Editing a nanobody against a Legionella isomerase

The target was 5-carboxymethyl-2-hydroxymuconate Delta-isomerase from Legionella: MPLIILEYSNNIYPTPDIKAFFAKIHQLLEKELPTQLSSCKSRCVVHDSFYIGDGSIKNAFTHLAIKIMPGRTVEKKQQVLKEVMDIMNEFFQRYEGSMNLQKSVELMDLDVHYLKDFKSA

The starting nanobody, numbered sequentially like the target, was: QVQLVESGGGLVQAGGSLRLSCAASGSVSSIFIMGWYRQAPGKERELVAAIILENGRTYYADSVKGRFTISRDNAKNTVYLQMNSLKPEDTAVYYCAAHLRGTKEDYWGQGTQVTVSS

Structure prediction before any mutation:
């Protein structure tokens, strides 16, 4: 069920190792929510058009949105968010020496009107 | 250390064109992004255009999109700003900037005046 979307401005260079990043996010969610590894689906959007703060080209962003099935406590969600941010820092810290990089993470419940293709016997 | 020398400014009538040049010298291998900023009297300095030197990706302020073009000559460590369809609002001092890899330290040229008359 986890739907994971990473977005960042294309002034981040060299390109981050997105597959390694998502693999680590998936392992964290499998362990800590918990969830099934096979249910985690991640995608990345790199933005060619952006404007951040005062518009300086050194301003960059990265944002991770995670949608999960409802039912976890506020405390569990806060714990997971903290651990997800640690992974964000691990992968994106390398750009902070050159850029004014802002990082953010949000964890949301999926809408009650969520349907996936389900093959149950 | 990086030194930046701008050239190409001047006086031009509205609708006209100018081409600015910025030549970089010194420790040029550390330069990550080069760009043009401008400052009109009484206003804050604003980004006009920038280019990532390794991959050639470009960025433009909305106010100049479609009129200005930034380009680079890698062999000469020089960036250019082609300014077409100039307006009186483009009147400013234009500064070349070099943004270095691995530090937030930046280098700036002395500026070149662009004046667009009606």
């Amino acid at each position: 069920m986890p739907l994971i979307i990473l977005e960042y401005s294309n002034n981040i260079y060299p390109t981050p190792d997105i597959k390694a990043f998502f693999a680590k996010i998936h392992q964290l969610l499998e362990k800590e929510l918990p969830t099934q590894l096979s249910s985690c689906k991640s995608r990345c959007v790199v933005h060619d058009s952006f404007y951040i703060g005062d518009g300086s080209i050194k301003n960059a962003f990265t944002h991770l949105a995670i949608k999960i099935m409802p039912g976890r406590t506020v405390e569990k969600k806060q714990q997971v968010l903290k651990e997800v941010m640690d992974i964000m820092n691990e992968f994106f810290q390398r750009y902070e020496g050159s850029m004014n990089l802002q990082k953010s993470v949000e964890l949301m419940d999926l809408d009650v009107h969520y349907l996936k293709d389900f093959k149950s016997a | 250390q990086v030194q930046l020398v701008e050239s190409g400014g001047g006086l031009v009538q509205a609708g006209g064109s100018l081409r600015l040049s910025c030549a970089a010298s010194g420790s040029v291998s550390s330069i990550f992004i080069m760009g043009w900023y401008r400052q009109a009297p009484g206003k804050e300095r604003e980004l006009v255009a920038a280019i990532i030197l390794e991959n050639g990706r470009t960025y433009y302020a909305d106010s100049v999109k479609g009129r200005f073009t930034i380009s680079r000559d890698n062999a000469k460590n020089t960036v250019y700003l082609q300014m077409n369809s100039l307006k009186p609002e483009d009147t400013a001092v234009y500064y070349c900037a070099a943004h270095l890899r691995g530090t937030k330290e930046d280098y700036w040229g002395q500026g070149t005046q662009v004046t667009v008359s009606s």

All structures and binding outcomes were computed, and none was measured.

The first candidate carried Arg101→Trp in CDR3, where arginine had only grazed target Tyr13 and Ser98. In the modelled complex, it bound more favorably than the starting design and became the parent, the design on which further edits were made. Tryptophan rested against target Tyr13, and this aromatic contact probably outweighed a lost hydrogen bond between binder Lys104 and target Asn100.

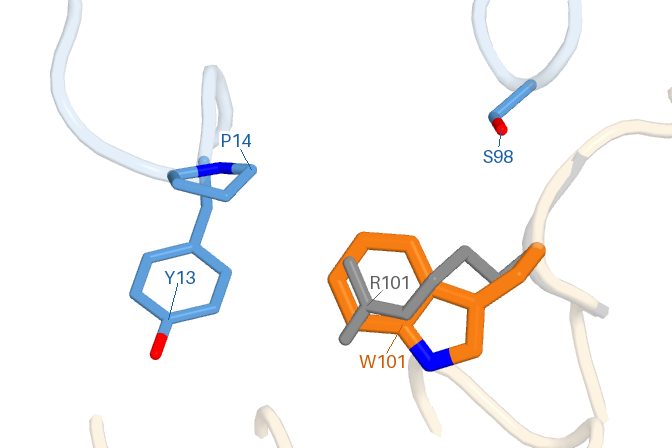
Arg101→Trp is shown with the old side chain gray, the new one orange, and target Tyr13, Pro14 and Ser98 blue. Throughout, dashed lines are the polar contacts of just the one model drawn; some don't hold up in repeat predictions, and the text doesn't count them.

Tyr59→Ala replaced a CDR2 tyrosine that hydrogen-bonded to the target's Asn10 backbone and touched its Asn10, Asn11, Phe50 and Ile57. The candidate was predicted to fall far short of the parent. No reliable binding arrangement emerged, presumably because alanine supplied neither the broad ring nor its hydroxyl.

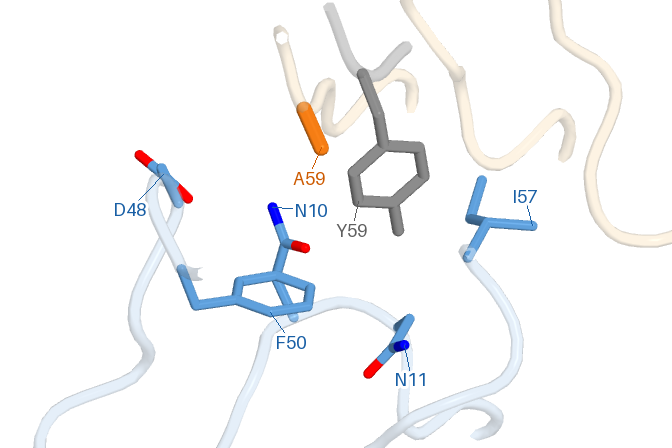
Tyr59→Ala is shown with target Asn10, Asn11, Phe50 and Ile57.

Phe32→Tyr/Arg57→Gly/Gly102→Ala spanned all three CDRs. Binder Phe32 had touched target Tyr13 and Met99, Arg57 had hydrogen-bonded to the target's Asn10 backbone, and the Gly102 backbone to target Ser98. Predicted affinity declined sharply. The candidate could not be placed with confidence, and no single edit could be blamed.

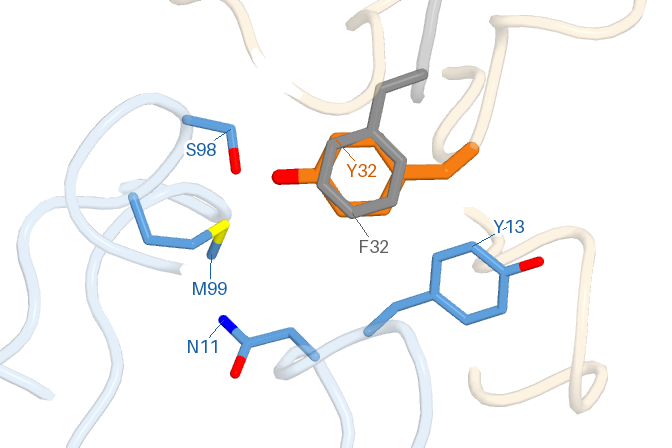
Phe32→Tyr is shown with target Asn11, Tyr13, Ser98 and Met99.

Asn55→Phe changed a CDR2 residue lying against target Tyr13. The prediction was greatly reduced binding. The model gave no dependable complex, perhaps because the rigid ring was too bulky for this position.

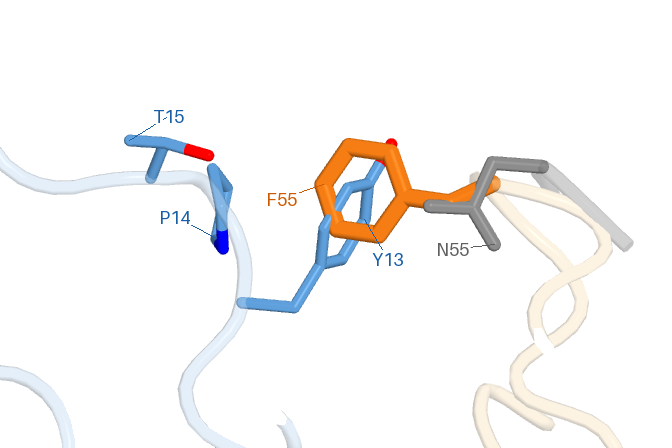
Asn55→Phe is laid onto the parent's pose beside target Tyr13, Pro14 and Thr15.

Gly102→Asn altered the CDR3 residue whose backbone hydrogen-bonded to target Ser98. The candidate ranked above the parent in predicted binding and replaced it. The same bond persisted, so the contacts did not explain the gain.

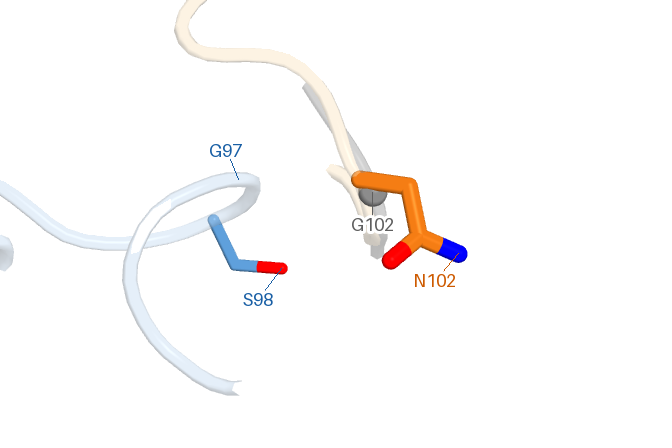
Gly102→Asn is shown with target Gly97 and Ser98.

Arg57→Gly, now alone, removed a CDR2 side chain resting on target Asn10. In the model, this candidate bound far less favorably than the parent. Its placement was uncertain, suggesting that arginine's contact mattered or that glycine loosened the loop.

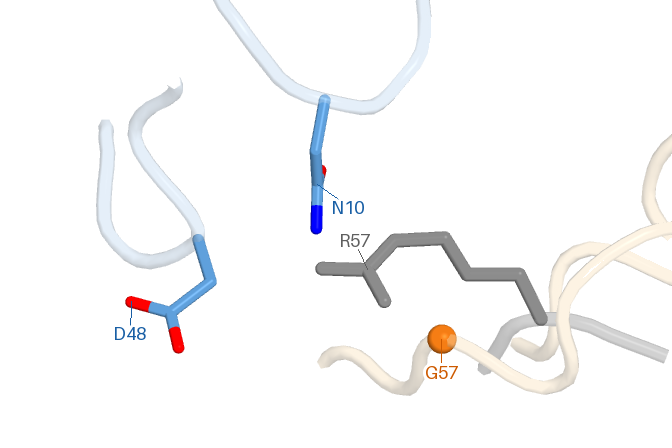
Arg57→Gly is shown with target Asn10 and Asp48.

Asn55→Val/His99→Val changed a CDR2 contact with target Tyr13 and a CDR3 contact with target Ile57 and Lys58. The pair was predicted to outbind the parent and was kept. The valines touched target Tyr13 and Lys58 respectively, while binder Tyr59, Leu100 and Lys104 gained hydrogen bonds to target Asn11, Ser98 and Gly97. Compact, branched side chains may have let the loops settle closer, although neither edit was tested alone.

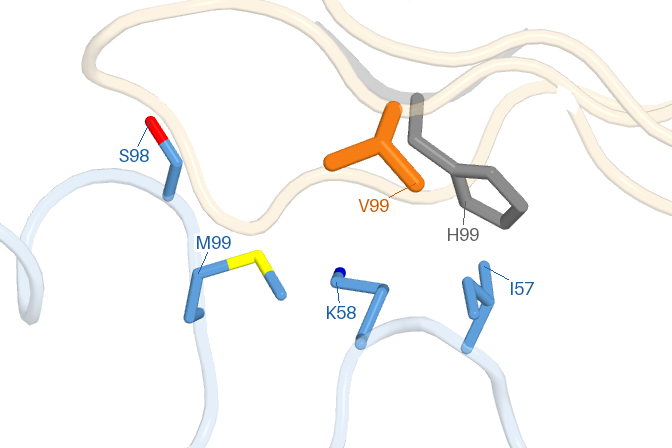
His99→Val is shown with target Ile57, Lys58, Ser98 and Met99.

In Val55→Ile/Thr103→Asp/Glu105→Thr, the valine had touched target Tyr13, while in CDR3 the threonine shared a backbone hydrogen bond with target Gly97 and the glutamate brushed target Lys58. Predicted affinity improved, and all three edits were carried forward. Those contacts remained, framework Tyr37 gained a hydrogen bond to target Ser56, and binder Val99 and Lys104 gained contact with target Ser98 and Gly97. The fit apparently tightened, but the credit could not be divided.

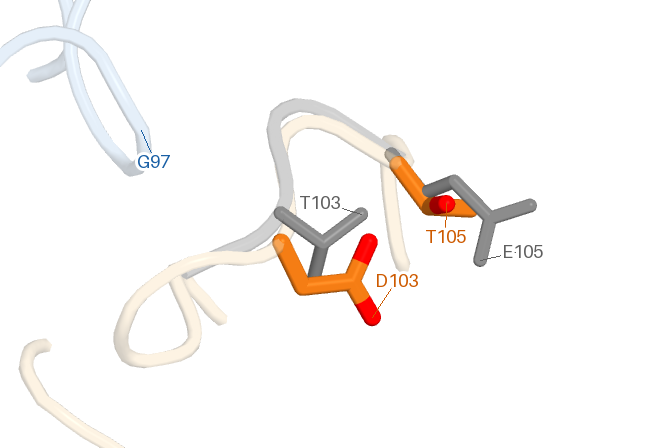
Thr103→Asp/Glu105→Thr is shown with target Gly97.

Ile33→Asn changed a CDR1 residue in contact with target Ile57. The calculation indicated much weaker binding than the parent's. Asparagine still reached that isoleucine, but binder Tyr37 and Tyr59 lost hydrogen bonds to target Ser56 and Asn10. A polar amide probably suited this hydrophobic spot poorly and shifted its neighbors.

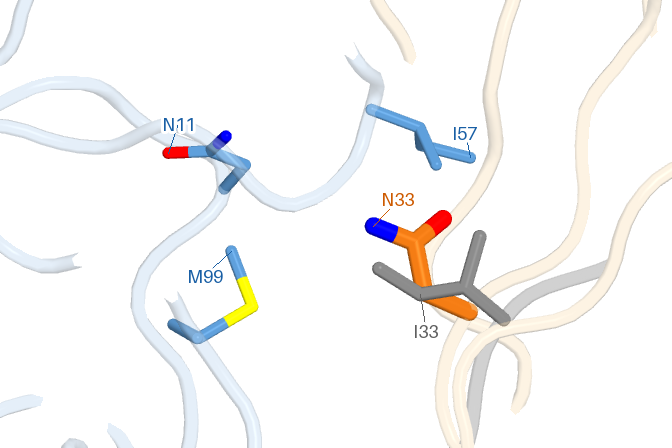
Ile33→Asn is shown with target Asn11, Ile57 and Met99.

Ile55→Ala/Arg57→Phe/Leu100→Ile replaced residues that, respectively, touched target Tyr13, hydrogen-bonded to the target's Asn10 backbone, and made a backbone hydrogen bond to target Ser98. The candidate ranked far below the parent in predicted binding. Alanine and phenylalanine kept their partners, but both hydrogen bonds disappeared, as did one from binder Glu54 to target Tyr13. Lost polar contacts were a plausible cause, with each edit's share unknown.

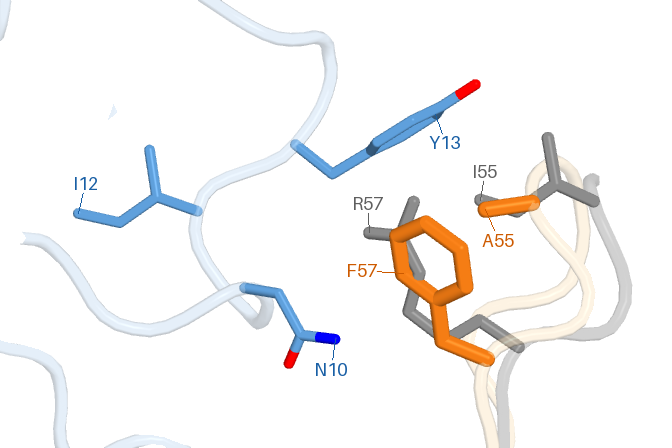
Ile55→Ala/Arg57→Phe is shown with target Asn10, Ile12 and Tyr13.

Ile52→Thr altered another CDR2 residue lying against target Tyr13. In the modelled complex, binding was far less favorable than the parent's. Threonine made no consistent target contact, and binder Tyr37, Tyr59 and Lys104 lost hydrogen bonds. The larger, nonpolar isoleucine probably helped to seat the whole interface.

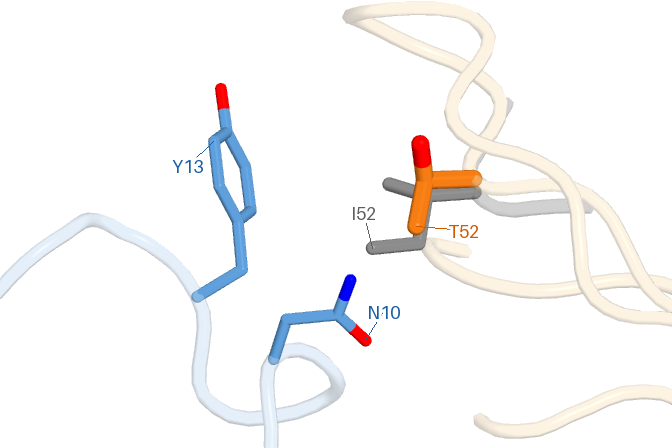
Ile52→Thr is shown with target Asn10 and Tyr13.

Ile55→Thr/Arg57→Tyr/Asn102→Tyr changed the binder's contacts with target Tyr13, Asn10 and Ser98, respectively. The candidate was expected to underperform the parent by a wide margin. No trustworthy arrangement was found; crowding by the new rings or the loss of arginine could have contributed.

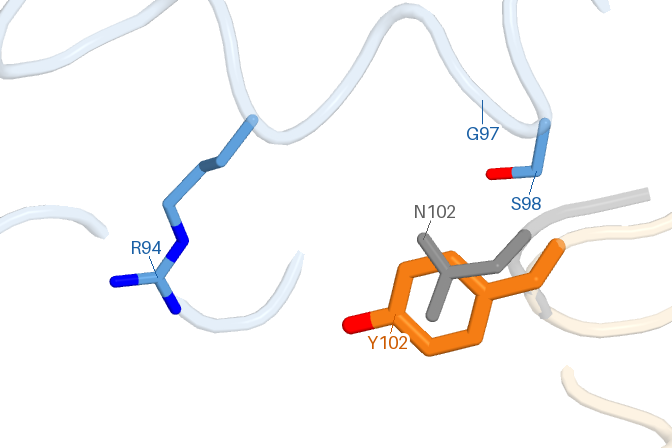
Asn102→Tyr is shown with target Arg94, Gly97 and Ser98.

Lys104→His replaced a CDR3 residue that hydrogen-bonded through its backbone to target Lys58 and Gly97, and through its side chain to target Asn100 and the Met99 backbone. Predicted affinity held steady, and the parent was retained. Histidine reproduced all these bonds, which probably explained the tolerance.

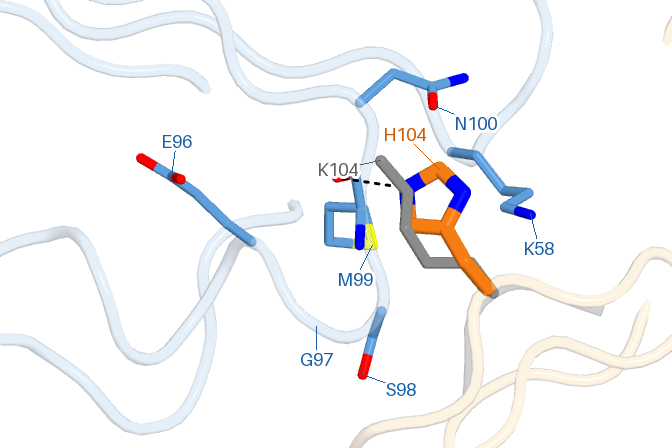
Lys104→His is shown with target Lys58, Gly97, Ser98, Met99 and Asn100.

Val99→Asp changed the CDR3 residue nestled against target Lys58 and Ser98. The prediction was reduced binding. Aspartate formed a salt bridge with that lysine, but binder Tyr37, Leu100 and Lys104 lost hydrogen bonds to target Ser56, Ser98 and Gly97. The charge pair apparently did not repay these losses and the cost of stripping water from a carboxylate.

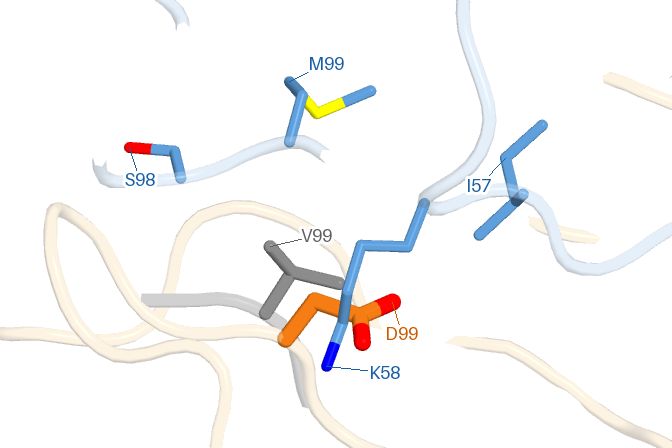
Val99→Asp is shown with target Ile57, Lys58, Ser98 and Met99.

Leu100→Pro altered a CDR3 residue whose backbone hydrogen-bonded to target Ser98. The candidate ranked below the parent in computed binding. That bond survived, but binder Phe32 parted from target Met99, and binder Val99 from target Ser98. Proline's constrained ring may have reshaped the loop.

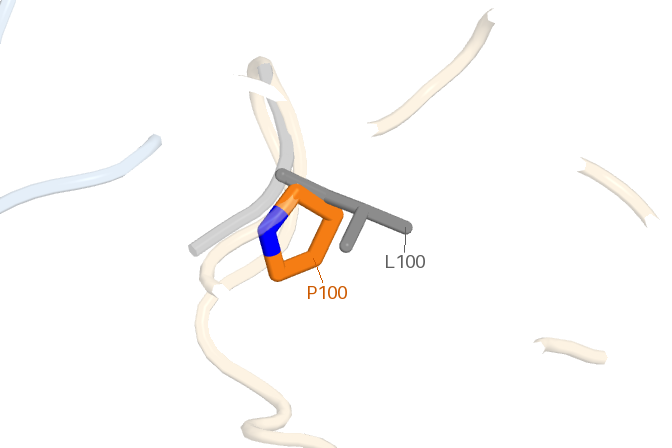
Leu100→Pro is shown with no target residue near enough to draw.

Leu100→Asn placed an amide at the same site, again starting from the backbone bond to target Ser98. In the model, it bound far less favorably than the parent. The bond gave way to a glancing contact, and binder Tyr37 lost its bond to target Ser56. Together with the proline result, this suggested that leucine supported the loop's shape.

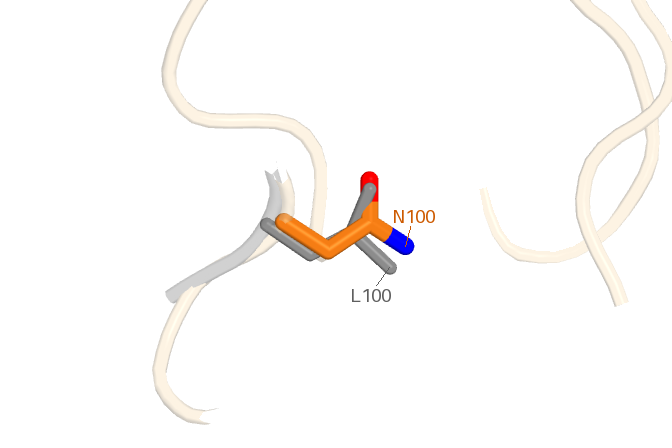
Leu100→Asn is shown with no target residue near enough to draw.

Thr105→Ser changed a CDR3 residue that only skimmed target Lys58. The candidate was predicted to track the parent closely and was not adopted. Serine was equally peripheral, so the missing methyl group probably contributed little.

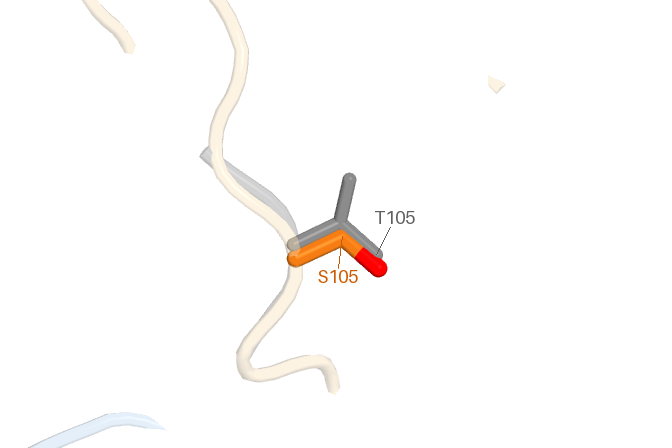
Thr105→Ser is shown with no target residue near enough to draw.

In Phe32→Val/Ile55→Thr/Val99→Ile, the phenylalanine had touched target Tyr13 and Met99, the isoleucine target Tyr13, and the valine target Lys58 and Ser98. Predicted affinity fell steeply. Binder Ile99 reached further across the target, but Val32 lost target Met99, Ile33 lost target Ile57, and Trp101 moved from target Tyr13 to Tyr95. The edits together seemed to have disturbed the hydrophobic fit.

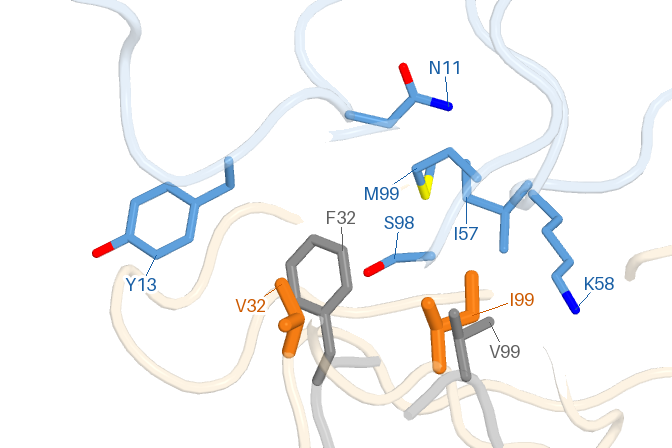
Phe32→Val/Val99→Ile is shown with target Tyr13, Ile57, Lys58, Ser98 and Met99.

The best design carried Asn55→Ile/His99→Val/Arg101→Trp/Gly102→Asn/Thr103→Asp/Glu105→Thr. It had a confidently modelled interface and was predicted to bind far better than the starting nanobody.

Its sequence was: QVQLVESGGGLVQAGGSLRLSCAASGSVSSIFIMGWYRQAPGKERELVAAIILEIGRTYYADSVKGRFTISRDNAKNTVYLQMNSLKPEDTAVYYCAAVLWNDKTDYWGQGTQVTVSS

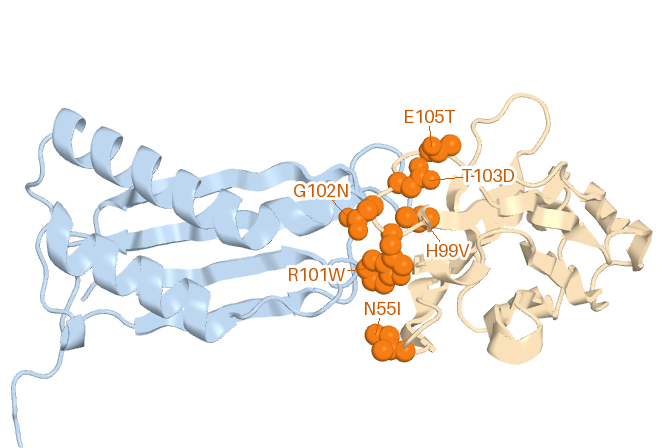
The final complex is shown with the target pale blue, the binder pale orange, and side chains differing from the start as orange spheres.

Overall, the predictions favored nonpolar cover for two target residues. Target Tyr13 was surrounded by the binder's aromatic Phe32 and Trp101 and branched Ile52 and Ile55, while target Ile57 met binder Ile33, Leu47, Ala50 and Tyr59. Beside target Asn10, they favored binder Tyr59 and Arg57, large side chains able both to pack and to hydrogen-bond. CDR3 held target Gly97 and Ser98 largely through its backbone, and fared best with a compact, uncharged residue at binder position 99, leucine at 100 and asparagine at 102. Position 104 accepted lysine or histidine as a hydrogen-bonding partner, 105 accepted threonine or serine, and binder Asp106, never edited, supplied a salt bridge to target Lys58.

The predictions argued against stripping the side chains from binder positions 57 and 59, placing polar residues at 33, 52 or 100, and introducing phenylalanine at 55, aspartate at 99 or proline at 100. They favored preserving the surrounding hydrogen bonds over adding a salt bridge at their expense.